# A helical minibinder against a PilZ protein

A tyrosine stands just past the end of a helix in the type IV pilus assembly protein PilZ from Terriglobales, offering a broad aromatic ring to any partner. Here a 76-residue minibinder is fitted to that site and altered by one or two swaps at a time. All structures and binding effects are computed, and only experiments could confirm them.

Target sequence: MNMDDRRKFERIALPDSTKVFAHDKQGERLGRVRVIGRGGLLIETRQAFDPGSHHELVLVDDTEGIKRPVPAVARYITPQGIGFEFETLEPDAAVEIGVIIGKYYSATAGH

Starting binder sequence: MSEGKEKVIKLAEEYLEKLRKGEELSRQERYRIKFYIEGLLGDRFDAAKLLSLKTNEEVIEYLTELISFIRNNPIQ

Predicted structure:
């Protein structure tokens, strides 16, 4: 993971009150985003995803006016949901992910 | 005319206004714009440096340089 070293990126747990969701490309809601970083996200969902499968997720944050396709690969399954790794992001998508992280980042987290 | 460039510049200008009035950026505000910078520019700009700056004048210089950098570099 030389070009995208996830150890360099802060990941945050979104507060339970947060209204950030992932939708599929048809507009159906897959679930709430529980964890997000520059390299990926975790979606709280009961839907099954095969590890290694490719998806065009749509990241939605209505409070920021975000509705952005984010290509991703399903990587791991947890009791809380499915972890995805982003593929190559368009510049606007990368900024919008940064906006979400910046909005919900707690300065005391990660000490 | 990227939305991403506009979001970062707008926040930087808001923070510059605060700083010029003599207010300081909180640690939370510094992290917020750090993540905007990382989203827009990745490694092309040292976003973490903002967290180590000590004075308002240093932060003003940093944000001014950031805005100049964004305006002078094309979006991929």
């Amino acid at each position: 993971m030389n070009m995208d070293d996830r150890r360099k990126f802060e990941r945050i747990a979104l507060p339970d009150s947060t209204k950030v969701f992932a939708h599929d490309k048809q507009g159906e809601r897959l679930g709430r985003v529980r964890v997000i970083g520059r390299g990926g996200l975790l979606i709280e969902t009961r839907q099954a995803f095969d590890p290694g499968s490719h998806h065009e997720l749509v990241l939605v944050d209505d409070t920021e006016g975000i509705k952005r396709p984010v290509p991703a690969v399903a990587r791991y399954i947890t009791p809380q949901g499915i972890g995805f790794e982003f593929e190559t992001l368009e510049p606007d998508a990368a900024v919008e992910i940064g906006v979400i992280i910046g909005k919900y980042y707690s300065a005391t987290a990660g000490h | 005319m990227s939305e991403g460039k506009e979001k970062v510049i707008k926040l930087a200008e808001e923070y510059l206004e605060k700083l010029r009035k003599g207010e300081e950026l909180s640690r939370q505000e510094r992290y917020r714009i750090k993540f905007y910078i990382e989203g827009l520019l990745g490694d092309r700009f040292d976003a973490a440096k903002l967290l180590s700056l000590k004075t308002n004048e240093e932060v003003i210089e940093y944000l001014t340089e950031l805005i100049s950098f964004i305006r002078n570099n094309p979006i991929q």

The binder's second helix lies along the target from V95 to the loop holding that tyrosine, Y105, while its first helix approaches D92 and E96. Each design is compared with the working design, the highest ranked up to that point. Swaps always name binder residues.

## G4M

G4M ranks lower than the starting design. Binder G4, in the first helix, only grazes target D92 and V95, and with methionine there the complex has no reliable predicted arrangement. The long side chain may need more room than this close approach allows.

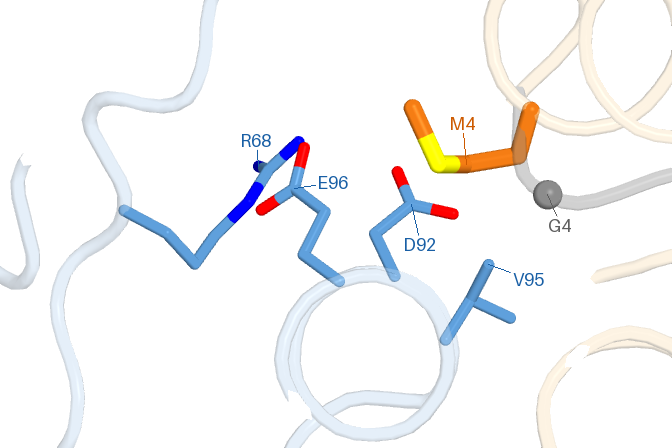
G4M near target D92 and V95, with the old side chain in gray, the new one in orange and target residues in blue. Throughout, dashed lines are the polar contacts of just the one model drawn; only those that persist from model to model count as bonds in the text.

## F35W

With F35W, the design ranks lower. Binder F35 projects from the second helix onto target E10, G98, I101, G102 and Y105. The two glycines lack side chains, leaving a surface where a flat ring can lie close to the backbone. Tryptophan yields no dependable placement, perhaps because its double ring overfills that space.

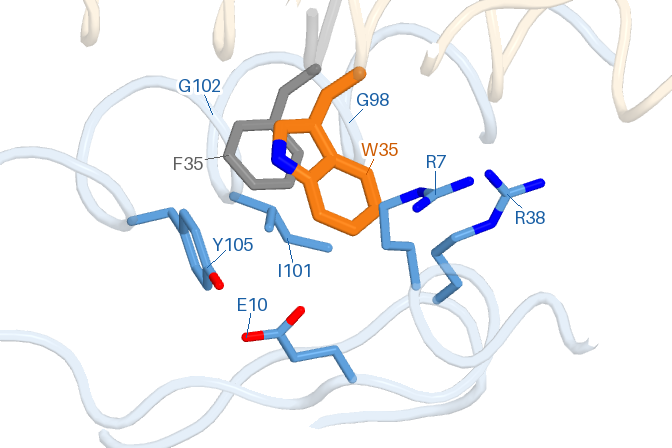
F35W among target E10, G98, I101, G102 and Y105.

## Y36F

Y36F also ranks lower. Binder Y36, in the second helix, rests against target V99. Phenylalanine keeps the ring and removes only the hydroxyl, yet the binder's position becomes uncertain. No hydrogen bond to the target is seen for that hydroxyl, so the contacts leave the result unexplained.

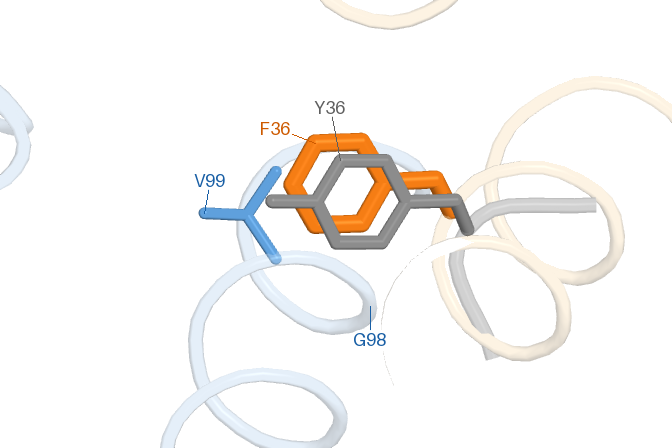
Y36F beside target G98 and V99.

## Y31E

The Y31E design ranks below the working design. Binder Y31 lays its ring against target Y105 and A107, whereas the glutamate variant finds no convincing fit. A smaller, charged side chain is probably a poor cover for these largely nonpolar surfaces.

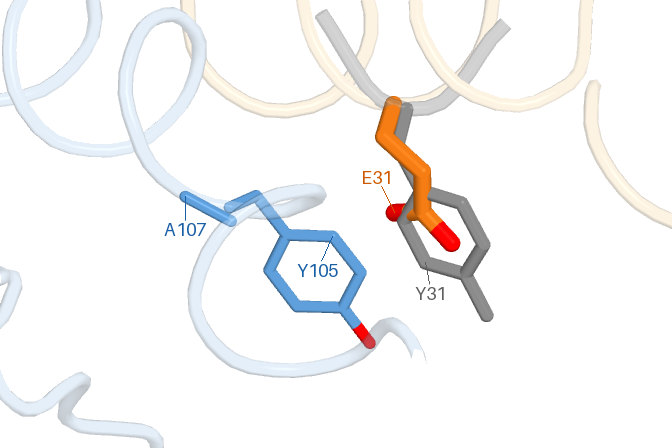
Y31E next to target Y105 and A107.

## Y36K

Y36K lowers the ranking. The binder gives up the ring that meets target V99, and the model no longer settles on a placement. Lysine's flexible chain may replace that surface poorly, although the phenylalanine result shows that a ring alone is not enough.

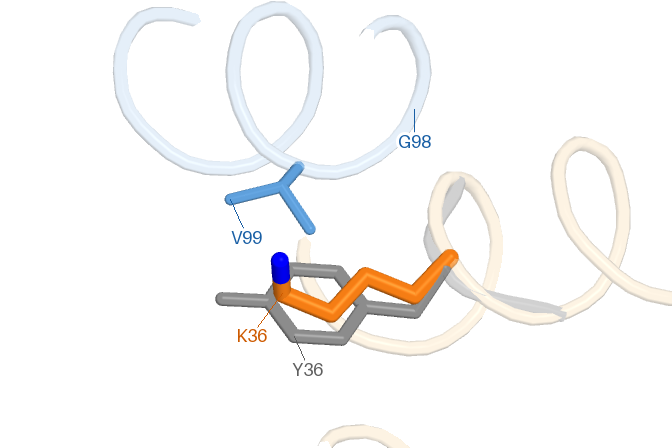
Y36K near target G98 and V99, with the variant laid onto the earlier design's pose.

## R27F + R32P

Together, R27F + R32P rank lower. Both positions lie in the binder's second helix, where R27 touches target A107 and R32 touches target G102. The variant cannot be placed with confidence. Proline is a plausible cause, since it lacks the backbone NH that a helix uses for hydrogen bonding, but the two effects cannot be separated.

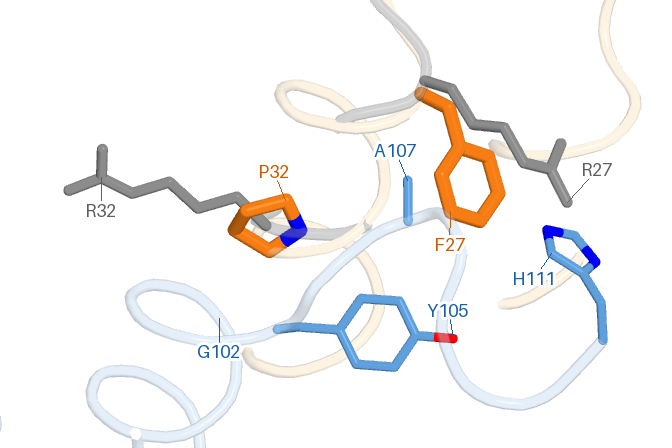
R27F + R32P near target G102, Y105 and A107, with the variant laid onto the earlier design's pose.

## K7I

K7I ranks higher. Binder K7, in the first helix, makes only glancing contact with target E64 and V99, while isoleucine sits against target V95. Two branched hydrocarbon side chains now meet, which probably buries nonpolar surface more effectively than the charged lysine does. This becomes the working design.

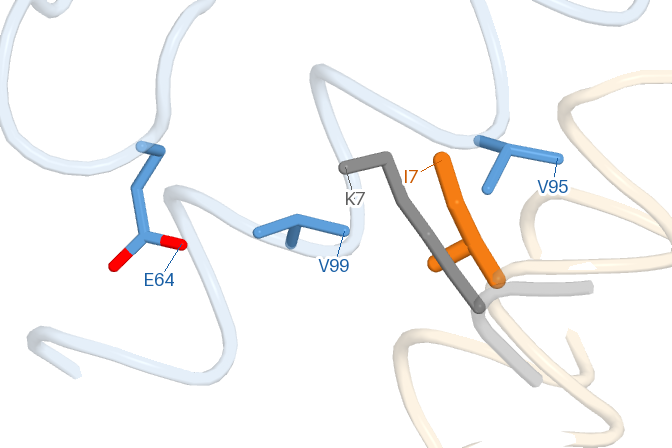
K7I with target E64, V95 and V99.

## G39S

Adding G39S makes the design rank much lower. Binder G39, in the second helix, lightly brushes target P91, A94 and V95. With serine, no trustworthy complex emerges. Glycine's value may lie in the room it leaves: where two helices pass closely, even a small side chain can hold them apart.

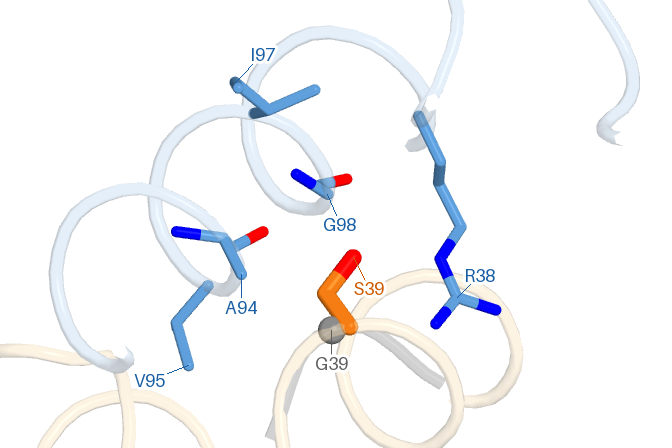
G39S near target A94, V95 and G98, with the variant laid onto the earlier design's pose.

## G42M

The ranking falls with G42M. Binder G42 lies in the loop after the second helix, just within reach of target R38, and the methionine variant has no well-defined position on the target. The loop may need glycine's backbone freedom, though so faint a contact offers little evidence.

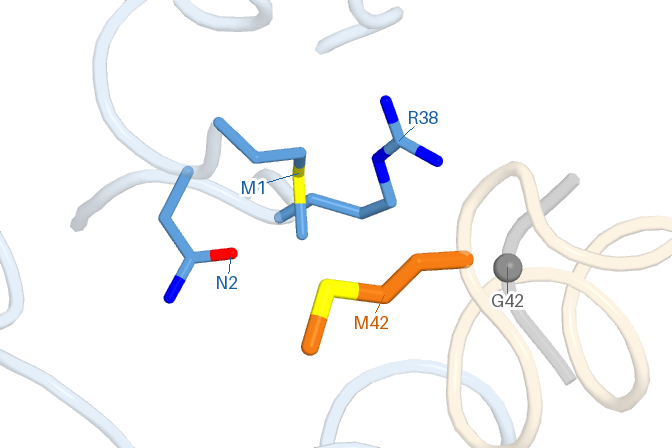
G42M near target M1, N2 and R38.

## F35Y

F35Y ranks lower than the working design. The swap adds only a hydroxyl to the binder ring that covers target G98, I101 and G102 and reaches E10 and Y105, yet the predicted fit becomes unreliable. Alongside the tryptophan result, this suggests a site with little tolerance for extra bulk or a buried polar group.

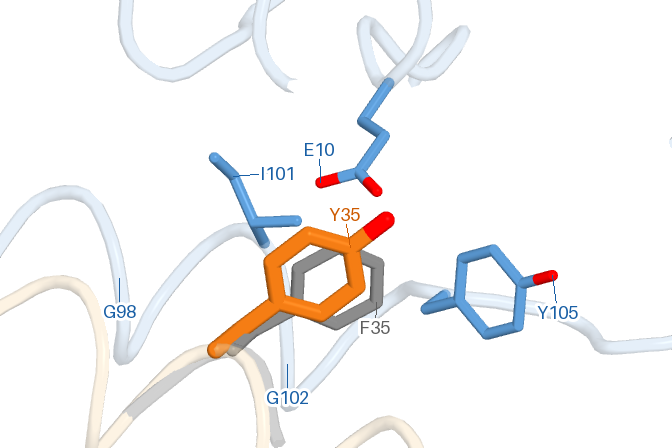
F35Y with target E10, G98, I101, G102 and Y105.

## Q28M + F35H

The pair Q28M + F35H ranks lower. Binder Q28, in the second helix, hydrogen bonds to the backbone of target Y105 and A107, a role methionine is poorly equipped to fill. Histidine puts a smaller, more polar ring into the space F35 occupies beside target I101. Either change could account for the uncertain placement that follows.

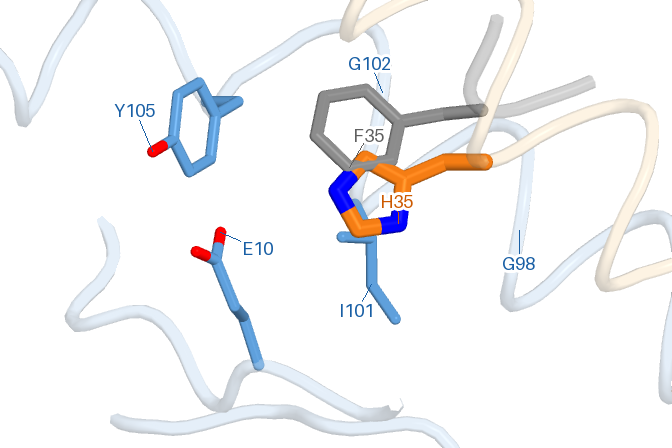
F35H among target G98, I101, G102 and Y105.

## Q28N

Q28N ranks far lower. Asparagine keeps the binder's amide group but shortens its reach by one methylene, and the model loses its confidence in the complex. The likely lesson is geometric: hydrogen bonds to the backbone of target Y105 and A107 require the amide to arrive at a suitable distance and angle.

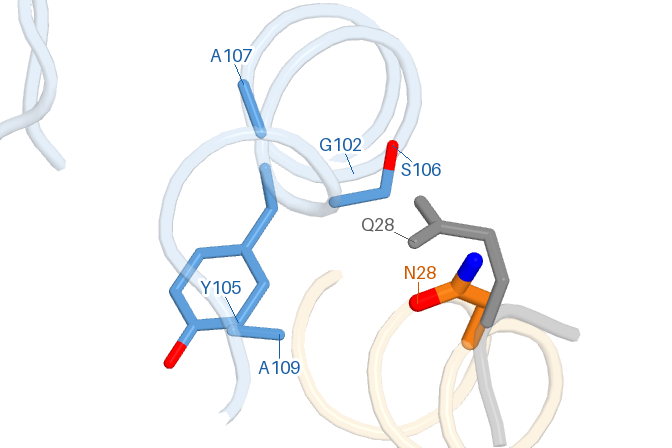
Q28N beside the target loop containing Y105, S106 and A107.

## R32Q

With R32Q, the ranking drops. Binder R32 lies against target G102, and the shorter, neutral glutamine leaves the binder without a clear placement. Arginine's length or charge may help here, but this contact does not establish which.

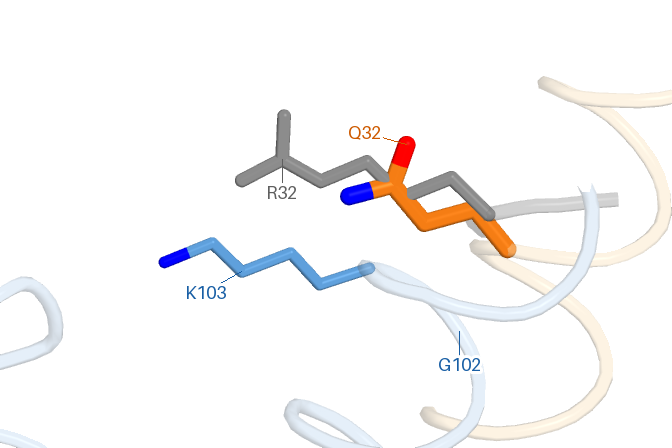
R32Q near target G102 and K103.

## E3K

E3K ranks much higher. In the working design, binder E3 forms a salt bridge with target R68 but sits close to the acidic D92 and E96. Lysine reverses the pattern, pairing with E96 while lying near the like-charged R68. Elsewhere, binder Y36 gains a contact with target G98.

The result suggests that the acidic residues dominate this corner, so a positive charge is worth the loss of the R68 bridge. The working design now carries E3K + K7I.

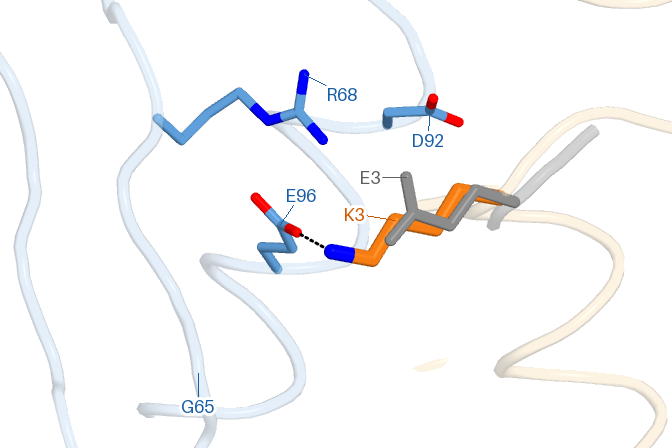
E3K with target R68, D92 and E96.

## R32T + D43S

R32T + D43S ranks lower. Binder T32 keeps the contact that arginine makes with target G102 and adds a hydrogen bond to its backbone. In the binder's loop, D43 has a salt bridge with target R7 and an unfavorable neighbor in target D4; serine exchanges both for a hydrogen bond to target D5. The lost bridge may outweigh the new hydrogen bonds, but neither swap is tested alone.

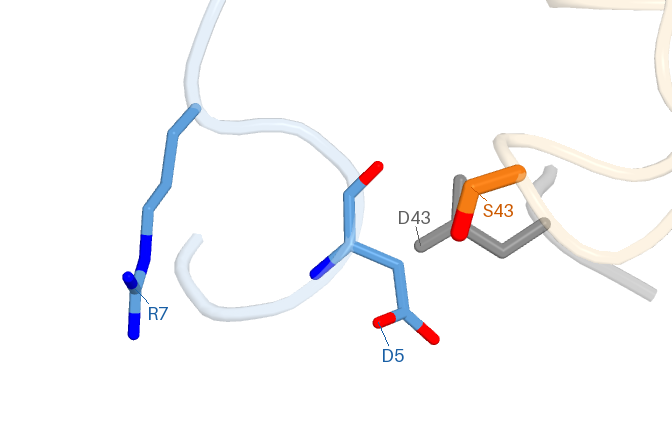
D43S near target D5 and R7.

## Y36R + F45W

Y36R + F45W ranks higher. Binder Y36 touches target G98 and V99, whereas arginine retains only V99, presumably through its hydrocarbon stem. Binder position 45, in a loop, has no lasting target contact with either ring, and binder R32 loses its contact with target G102.

These contacts do not explain the gain, and neither swap can take the credit alone. Nor does the result show a general preference for positive charge at position 36, since lysine ranks lower there in an earlier background. Both swaps are carried forward.

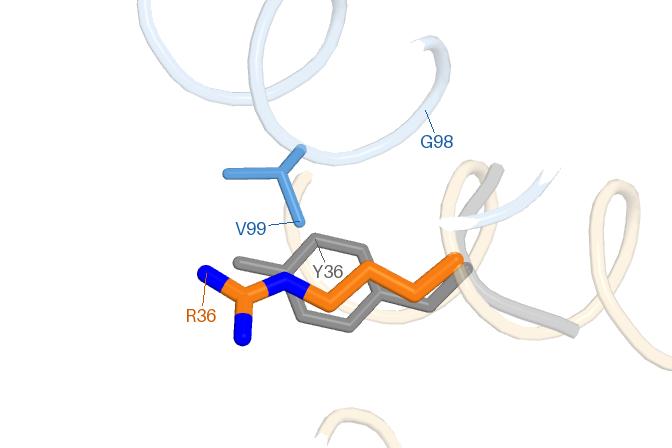
Y36R beside target G98 and V99.

## The resulting design

The highest-ranked design carries E3K + K7I + Y36R + F45W. It ranks far above the start, and its interface is predicted with confidence.

Final binder sequence: MSKGKEIVIKLAEEYLEKLRKGEELSRQERYRIKFRIEGLLGDRWDAAKLLSLKTNEEVIEYLTELISFIRNNPIQ

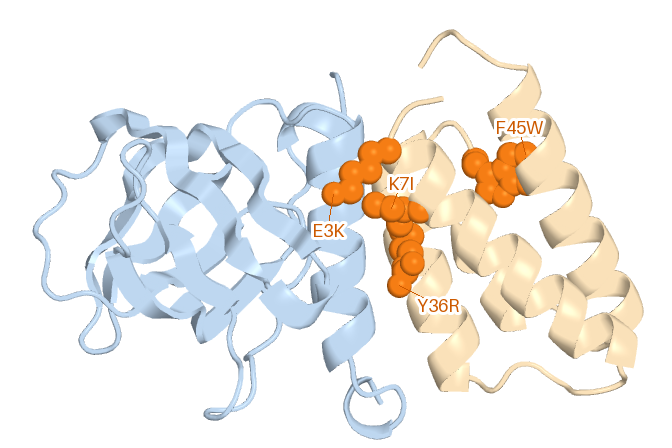
The whole final complex, with the target in pale blue, the binder in pale orange and side chains that differ from the start as orange spheres.

## What this target wants from a binder

At the center, the predictions favor phenylalanine at binder position 35, lying over target G98, I101, G102 and Y105. Beside it, they favor the ring of binder Y31 against target Y105 and A107, and the full reach of binder Q28 for hydrogen bonds to their backbone. Binder R27 also touches target A107, and binder E38 forms a salt bridge with target R38 in the final model.

Toward the other end of the target helix, V95 suits nonpolar partners, supplied by binder I7 and L40. The acidic corner favors lysine at binder position 3, paired with target E96, while target D92 hydrogen bonds with binder S2 and the backbone of binder G4. Target V99 is covered by binder position 36, tyrosine at first and arginine in the company of W45.

The predictions argue against a negative charge at binder position 3 or 31, a larger or more polar ring at 35, and a shorter amide at 28. They also favor keeping binder R32, although its role is unclear, and leaving the glycines at binder positions 4, 42 and especially 39, where even serine ranks far lower.